# Substitutions in a minibinder against a DUF4258 domain-containing protein

Target, a DUF4258 domain-containing protein: MIFTIHAIQRMKQRGITIDQVKSCLEKPDKIIENEVLKAIKKIDNKILVVCYKKAGEEAVIITAYITSKIKKYL

Starting binder: NIYLKEIEEKAEILRKTSVKYGLADEAAMIEEFIDSRVEGLRSYGESLLALNNLKSIQSSVSKSKKASQEQKDELNELFNEVIGLIYKIMQ

Predicted starting complex, target first:
Amino acid sequence: MIFTIHAIQRMKQRGITIDQVKSCLEKPDKIIENEVLKAIKKIDNKILVVCYKKAGEEAVIITAYITSKIKKYL
Amino acid sequence: NIYLKEIEEKAEILRKTSVKYGLADEAAMIEEFIDSRVEGLRSYGESLLALNNLKSIQSSVSKSKKASQEQKDELNELFNEVIGLIYKIMQ
């Protein structure tokens, strides 16, 4: 996994760990494929959204955030 | 709150226009703003964080080599519209 500067900053602000991002990418509840990829994983009454791109075999993490908008994604 | 709905609508236009101009990374960051910041804009502190977030994305657009200067100018105007609405909420 490769993290952008933006992704690192947002993960620090939100208390999102590298292990949470890894778990979301390995065992997502859903993947949405648009201009970028979004891995979605439920966490209690919210979801973790990981926005990423594939660069060869690597995932490039653009950003990661938690939202209560479960129905938008699931 | 009418400003929150308008902010969300204009931010969605900004996101779609960013996609159209090949700025997929910035569009994902704008969607992040829509999903995670708009609902908290009633707090002055959250509004300041949202402004900083949008200005950071605006800076990334201005530095991008993926869009023409004319396309960047259009996006900049859209950013300024959303930012202006946030300032109205803070008053």

Every structure and binding effect described here is a computational prediction, not a measurement.

## Glu32 to Arg, Ile34 to Val, Arg37 to Gln

Predicted affinity for this variant: a large decline from the starting binder, our first template. No reliable complex emerges. In the template's second helix, Glu32 pairs with target Arg14, the Ile34 backbone hydrogen-bonds to target Lys69, and Arg37 hydrogen-bonds to target Gln13. Placing arginine beside Arg14 is a plausible problem, but the three effects cannot be separated.

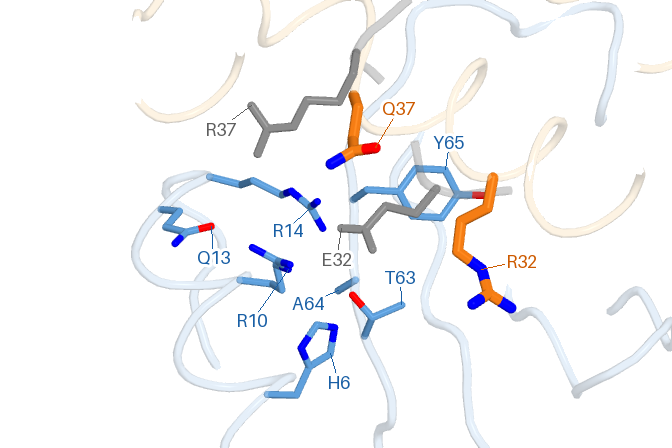
Glu32 to Arg and Arg37 to Gln near target Arg10, Gln13 and Arg14, with old side chains gray, new ones orange and target residues blue. In every panel, a dashed line is a polar contact in that particular model; a bond that most other predictions lack is treated as absent in the text.

## Asp35 to Glu

With Asp35 to Glu, the binder is predicted to hold the target less firmly. The longer acid still pairs with target Lys69 and Lys72 but loses the hydrogen bond to Tyr65. Binder Glu31 and Glu32 also lose their salt bridges to target Lys72 and Arg14, so the extra methylene may disturb its neighbors.

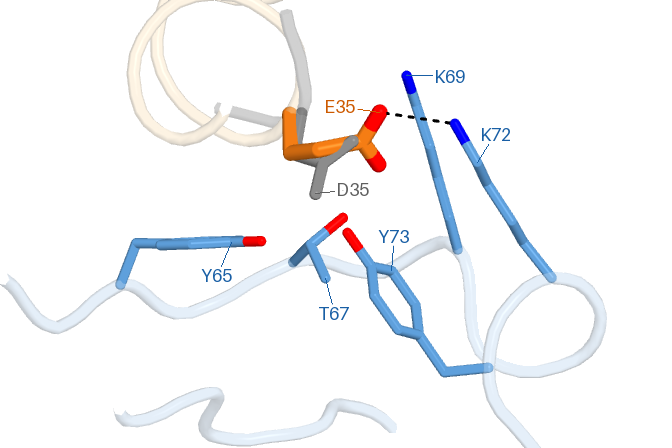
Asp35 to Glu with target Tyr65, Lys69, Lys72 and Tyr73.

## Asp25 to Glu, Glu31 to Ala, Asp35 to Glu

So, this variant versus the template: it is predicted to bind much more weakly. Glu25 keeps the salt bridge to target Lys53, but Ala31 cannot pair with target Lys38 and Lys72, and position 35 loses hydrogen bonds to target Tyr65 and Thr67. The missing acid at 31 probably compounds the cost of lengthening 35.

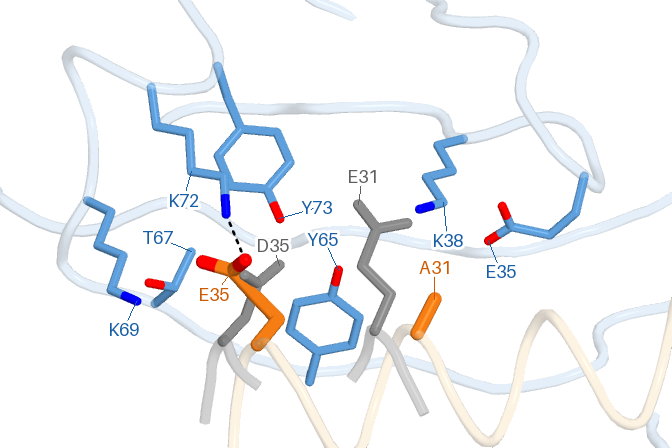
Asp35 to Glu and Glu31 to Ala with target Lys38, Tyr65, Lys69 and Lys72.

## Glu32 to Arg

What Glu32 to Arg alone does to predicted binding is reduce it sharply, leaving no dependable pose. Glu32 sits against target Arg10, Arg14 and Tyr65 and hydrogen-bonds to His6 and Thr63. Arginine likely brings both excess bulk and repulsion to this site.

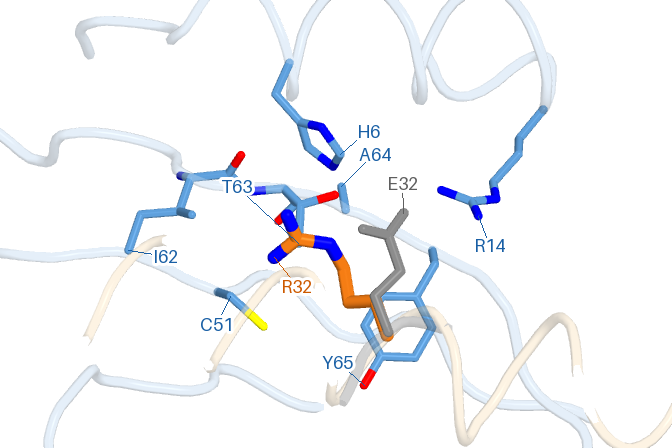
Glu32 to Arg, laid onto the template's pose, with target His6, Arg14, Thr63 and Tyr65.

## Glu8 to Lys, Ala24 to Phe, Glu31 to Gln

Predicted affinity here: far below the template, with the binder's placement uncertain. The substitutions remove the acids that paired with target Lys69 (Glu8, in the first helix) and with Lys38 and Lys72 (Glu31), while adding a ring near target Val36. Any of them could contribute.

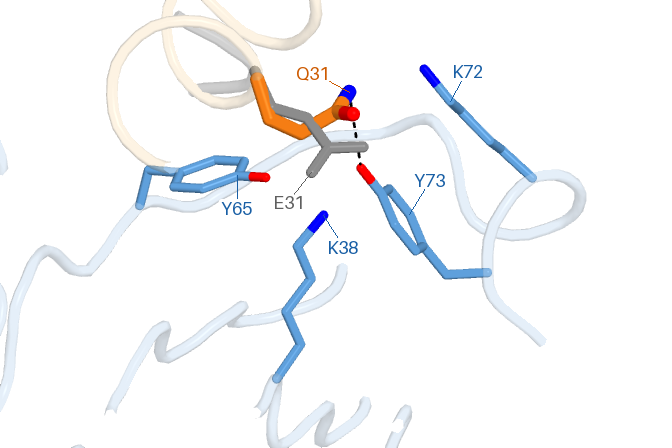
Glu31 to Gln with target Lys38, Tyr65, Lys72 and Tyr73.

## Glu32 to Val, Glu39 to Thr, Asn53 to Trp

With these substitutions, the binder is expected to hold the target far less firmly, and no trustworthy complex forms. Branched Val32 cannot make glutamate's polar contacts and may fit poorly. Glu39 only grazed target Ser68, and Asn53, in the third helix, grazed His6 and Arg10, where tryptophan could be too large.

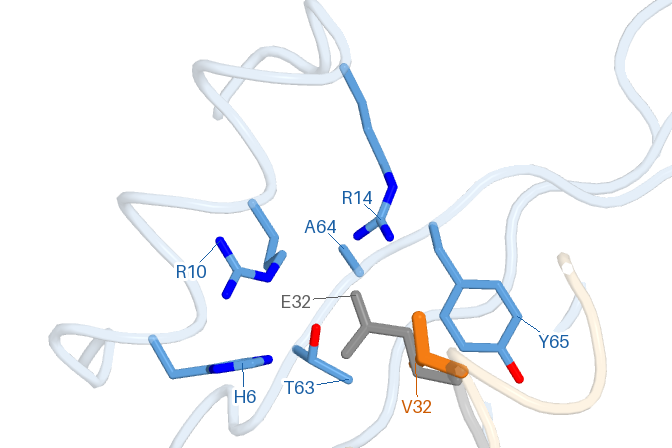
Glu32 to Val, laid onto the template's pose, with target His6, Arg14 and Tyr65.

## Glu32 to Phe

So, Glu32 to Phe versus the template: much weaker predicted binding, without a credible pose. Since a neutral ring also fares badly, positive charge cannot be the whole story at 32. Space beside target Thr63 and Tyr65 may be limited.

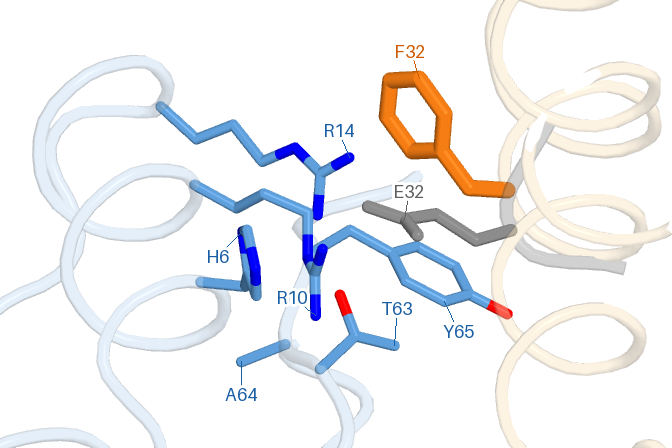
Glu32 to Phe with target His6, Arg14, Thr63 and Tyr65.

## Glu31 to Arg

What Glu31 to Arg does to modelled binding is reduce it greatly. The docking becomes unreliable, presumably because an acid bridging target Lys38 and Lys72 gives way to a base that repels both.

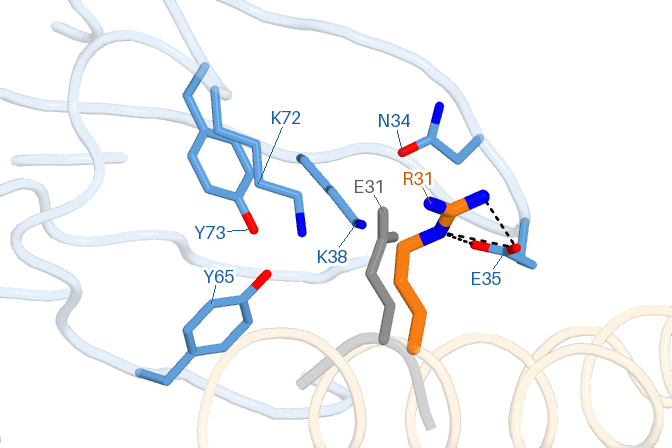
Glu31 to Arg with target Lys38, Lys72 and Tyr73.

## Ala28 to Glu, Asp35 to Gln, Ser36 to Thr

Computed affinity for this trio: a steep decline, with no settled binding mode. Gln35 lacks the charge to pair with target Lys69 and Lys72, and Glu28 puts an acid where alanine lay near target Val36, Cys51 and Ile62. Thr36 adds a branch to a residue that hydrogen-bonded to target Arg14. Their separate costs are unknown.

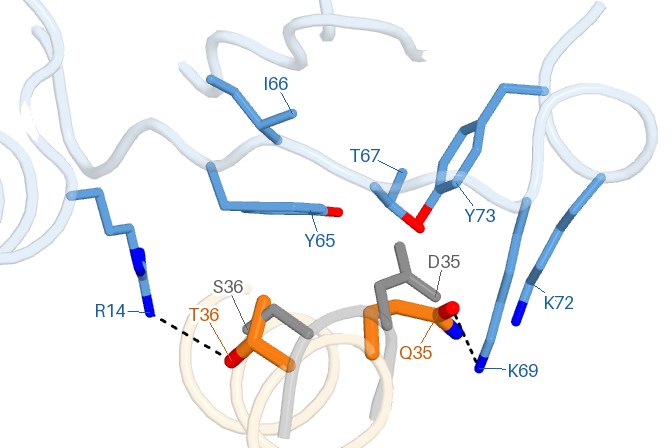
Asp35 to Gln and Ser36 to Thr with target Arg14, Tyr65, Lys69 and Lys72.

## Ala24 to Gln, Glu31 to Phe, Asp35 to Tyr

With this set, the binder is predicted to grip far less firmly, and its position is unresolved. Ala24 made only slight contact. The likelier trouble is that rings replace the acids serving target Lys38, Lys69 and Lys72.

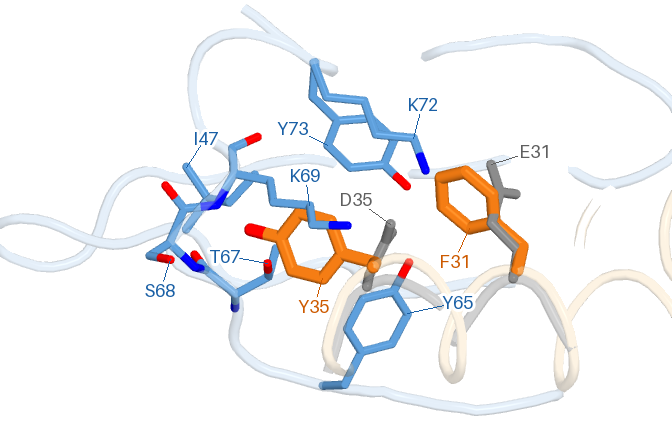
Asp35 to Tyr and Glu31 to Phe, laid onto the template's pose, with target Tyr65, Lys69 and Lys72.

## Arg37 to Asp, Leu49 to Asp, Asn52 to Asp

So, this variant versus the template: it is predicted to bind much tighter, and becomes the new template. Arg37 sat close to the like charges of target Arg10 and Arg14, whereas Asp37 forms a salt bridge with Arg14. In the third helix, Asp49 just reaches target Arg10 and Asp52 makes no lasting contact. Turning repulsion into attraction is the likely explanation, though no substitution is isolated.

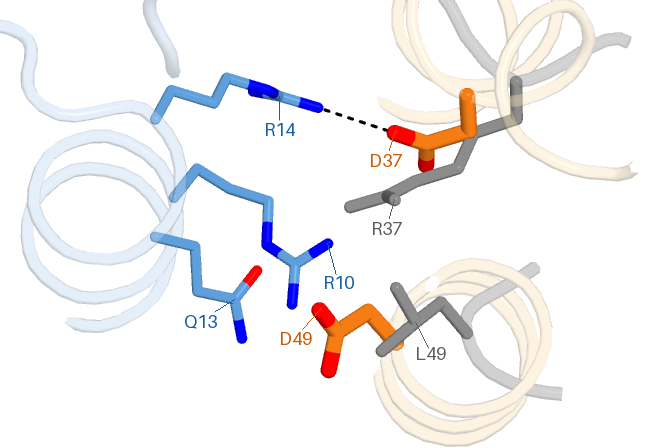
Arg37 to Asp and Leu49 to Asp with target Arg10, Gln13 and Arg14.

## Glu8 to Gln, Ala24 to Glu, Asn53 to Asp

What these substitutions do to predicted binding is reduce it. Asp53 gains a salt bridge to target Arg10, but Gln8 gives up the one to Lys69, and Glu24 rests against the target's Glu35. Added acid may help only where it faces a base.

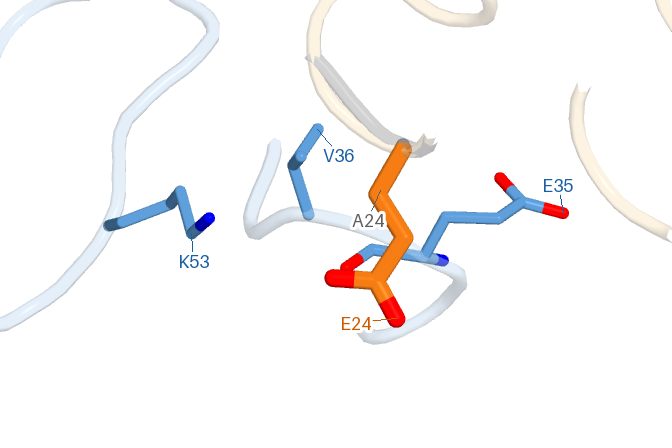
Ala24 to Glu with target Glu35, Val36 and Lys53.

## Asp35 to Gln

Predicted affinity for Asp35 to Gln: a decline from the template. The backbone hydrogen bond to target Thr67 survives, but the salt bridges to Lys69 and Lys72 and the hydrogen bond to Tyr73 go. A neutral amide seems a poor stand-in for the carboxylate.

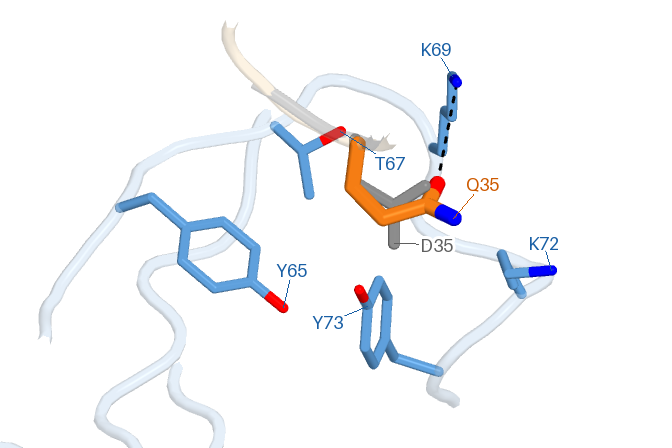
Asp35 to Gln with target Thr67, Lys69, Lys72 and Tyr73.

## Lys5 to Glu, Asn53 to Thr, Ser60 to Leu

With these three, the binder is predicted to hold the target more firmly, and all are carried forward. Thr53 lies against target Arg10 as asparagine did, Leu60 brushes target His6, and Glu5 stays clear of the interface. Binder Asp52 now pairs with Arg10, and Met29 meets target Ile62. The gain may come from this better seating, with no single substitution clearly responsible.

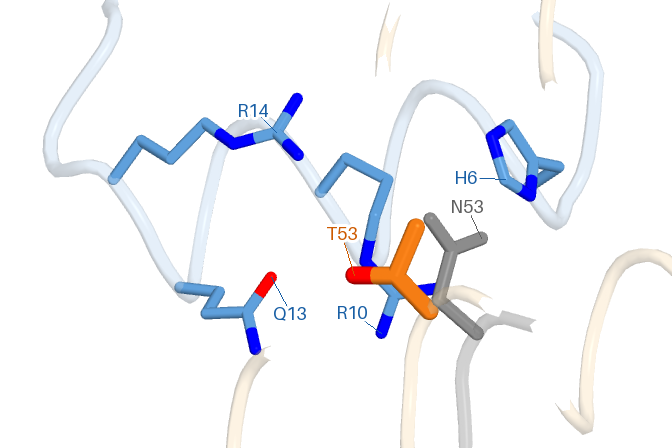
Asn53 to Thr with target His6, Arg10, Gln13 and Arg14.

## Val19 to Ala, Glu31 to Asn, Asp35 to Tyr

So, this variant versus the template: far weaker computed binding. Ala19 retains little of valine's contact with target Glu35. Asn31 and Tyr35 lose the salt bridges to target Lys38, Lys69 and Lys72, and the ring's contact with Lys72 apparently cannot compensate.

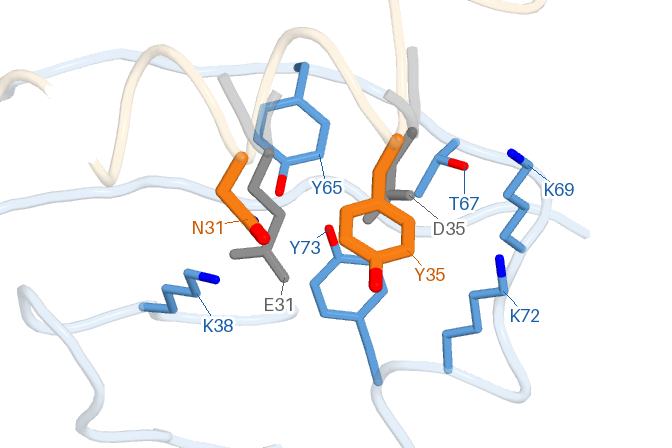
Asp35 to Tyr and Glu31 to Asn with target Lys38, Lys69 and Lys72.

## Glu32 to Gly

What Glu32 to Gly does to predicted binding is improve it, making this the template. Glycine surrenders the salt bridge to target Arg14 and the hydrogen bonds to His6 and Thr63. However, binder Met29 now reaches target Thr63, Asp35 meets Tyr65, and Thr53 hydrogen-bonds to Gln13.

Removing the side chain may let the helix settle closer, consistent with the poor showing of arginine and phenylalanine. Asp37, absent from those earlier variants, may also make a second partner for target Arg14 unnecessary.

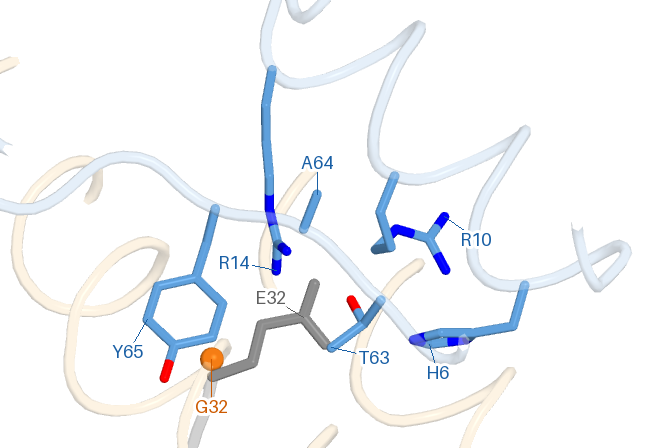
Glu32 to Gly with target His6, Arg14, Thr63 and Tyr65.

## Met29 to Tyr, Phe33 to Glu, Glu39 to Lys

Modelled affinity for this combination: a large decline. Glu33 pairs with target Arg10 and Arg14, but Tyr29 loses contact with Thr63, and position 39 abandons its hydrogen bonds to Thr67 and Ser68 for a place beside Gln13 and Arg14. That move suggests the binder has shifted into a poorer arrangement.

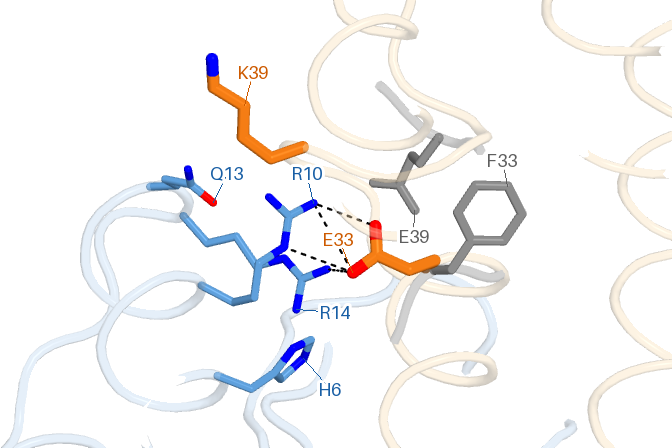
Glu39 to Lys and Phe33 to Glu, with the old binder laid onto the new pose, near target Arg10, Gln13 and Arg14.

## Asp52 to Ser

With Asp52 to Ser, the binder is predicted to hold the target about as firmly, and the template keeps aspartate. A hydrogen bond replaces the salt bridge to target Arg10, so a small polar group seems sufficient here.

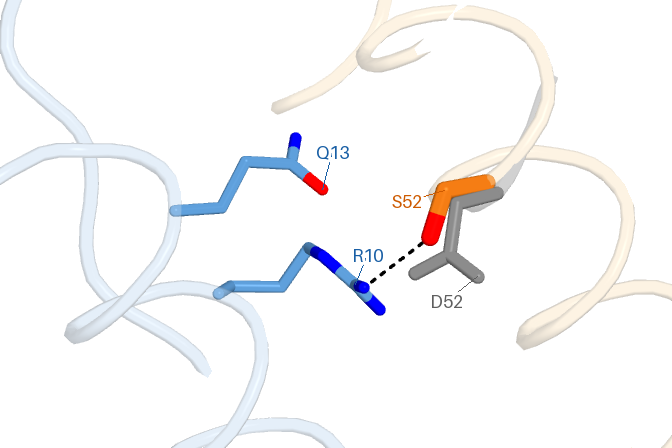
Asp52 to Ser with target Arg10 and Gln13.

## Ser36 to Asp, Asp37 to Thr, Asp49 to Glu

So, this variant versus the template: weaker predicted binding. Asp36 pairs with target Arg10 and Arg14, and Glu49 with Arg14. In exchange, Thr37 offers only hydrogen bonds, Ser36's bond to the target Ile66 backbone disappears, and binder Asp52 loses its bridge to Arg10. Acid placement appears to matter more than acid number.

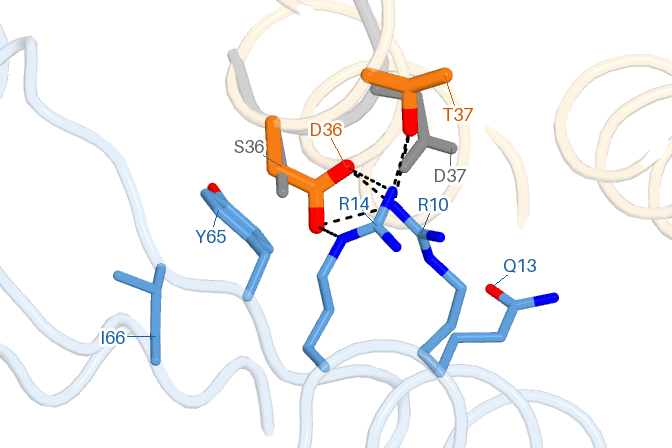
Ser36 to Asp and Asp37 to Thr with target Arg10, Arg14, Tyr65 and Ile66.

## What the target wants from a binder

The best design carries Lys5 to Glu, Glu32 to Gly, Arg37 to Asp, Leu49 to Asp, Asn52 to Asp, Asn53 to Thr and Ser60 to Leu. It is predicted to bind much better than the start, with a confidently modelled interface.

Final binder: NIYLEEIEEKAEILRKTSVKYGLADEAAMIEGFIDSDVEGLRSYGESLDALDTLKSIQSLVSKSKKASQEQKDELNELFNEVIGLIYKIMQ

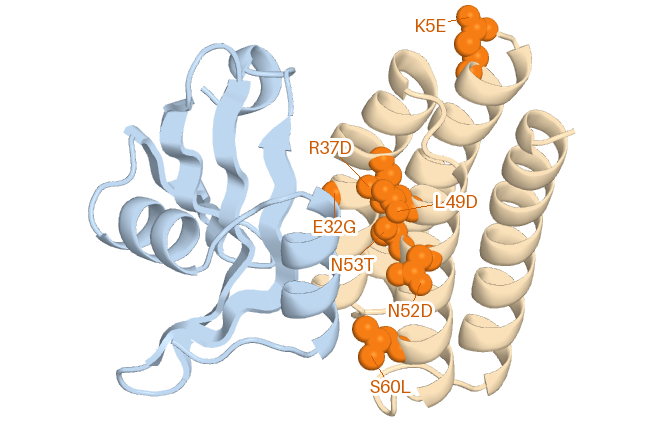
The final complex, with the target pale blue, the binder pale orange and substituted side chains as orange spheres.

The predictions favor well-placed acids, chiefly on the binder's second helix: Glu31 for target Lys38 and Lys72, a short Asp35 for Lys69 and Lys72, and Asp37 for Arg14. Binder Glu8 and Asp25 add pairings with target Lys69 and Lys53, though neither is tested alone.

Between the charges, they favor glycine at 32. The best model also has small Ala28 against target Cys51, Met29 against His6 and Ile62, and Ser36 and Glu39 hydrogen-bonding along target Ile66 to Ser68. The third helix covers target His6, Arg10 and Gln13 with polar residues at 49, 52 and 53 and nonpolar Ile57 and Leu60; either aspartate or serine serves at 52.

The predictions argue against bulk at 32, positive charge facing the target's lysines and arginines, neutralizing 31 or 35, lengthening 35, and adding salt bridges at the expense of the existing fit.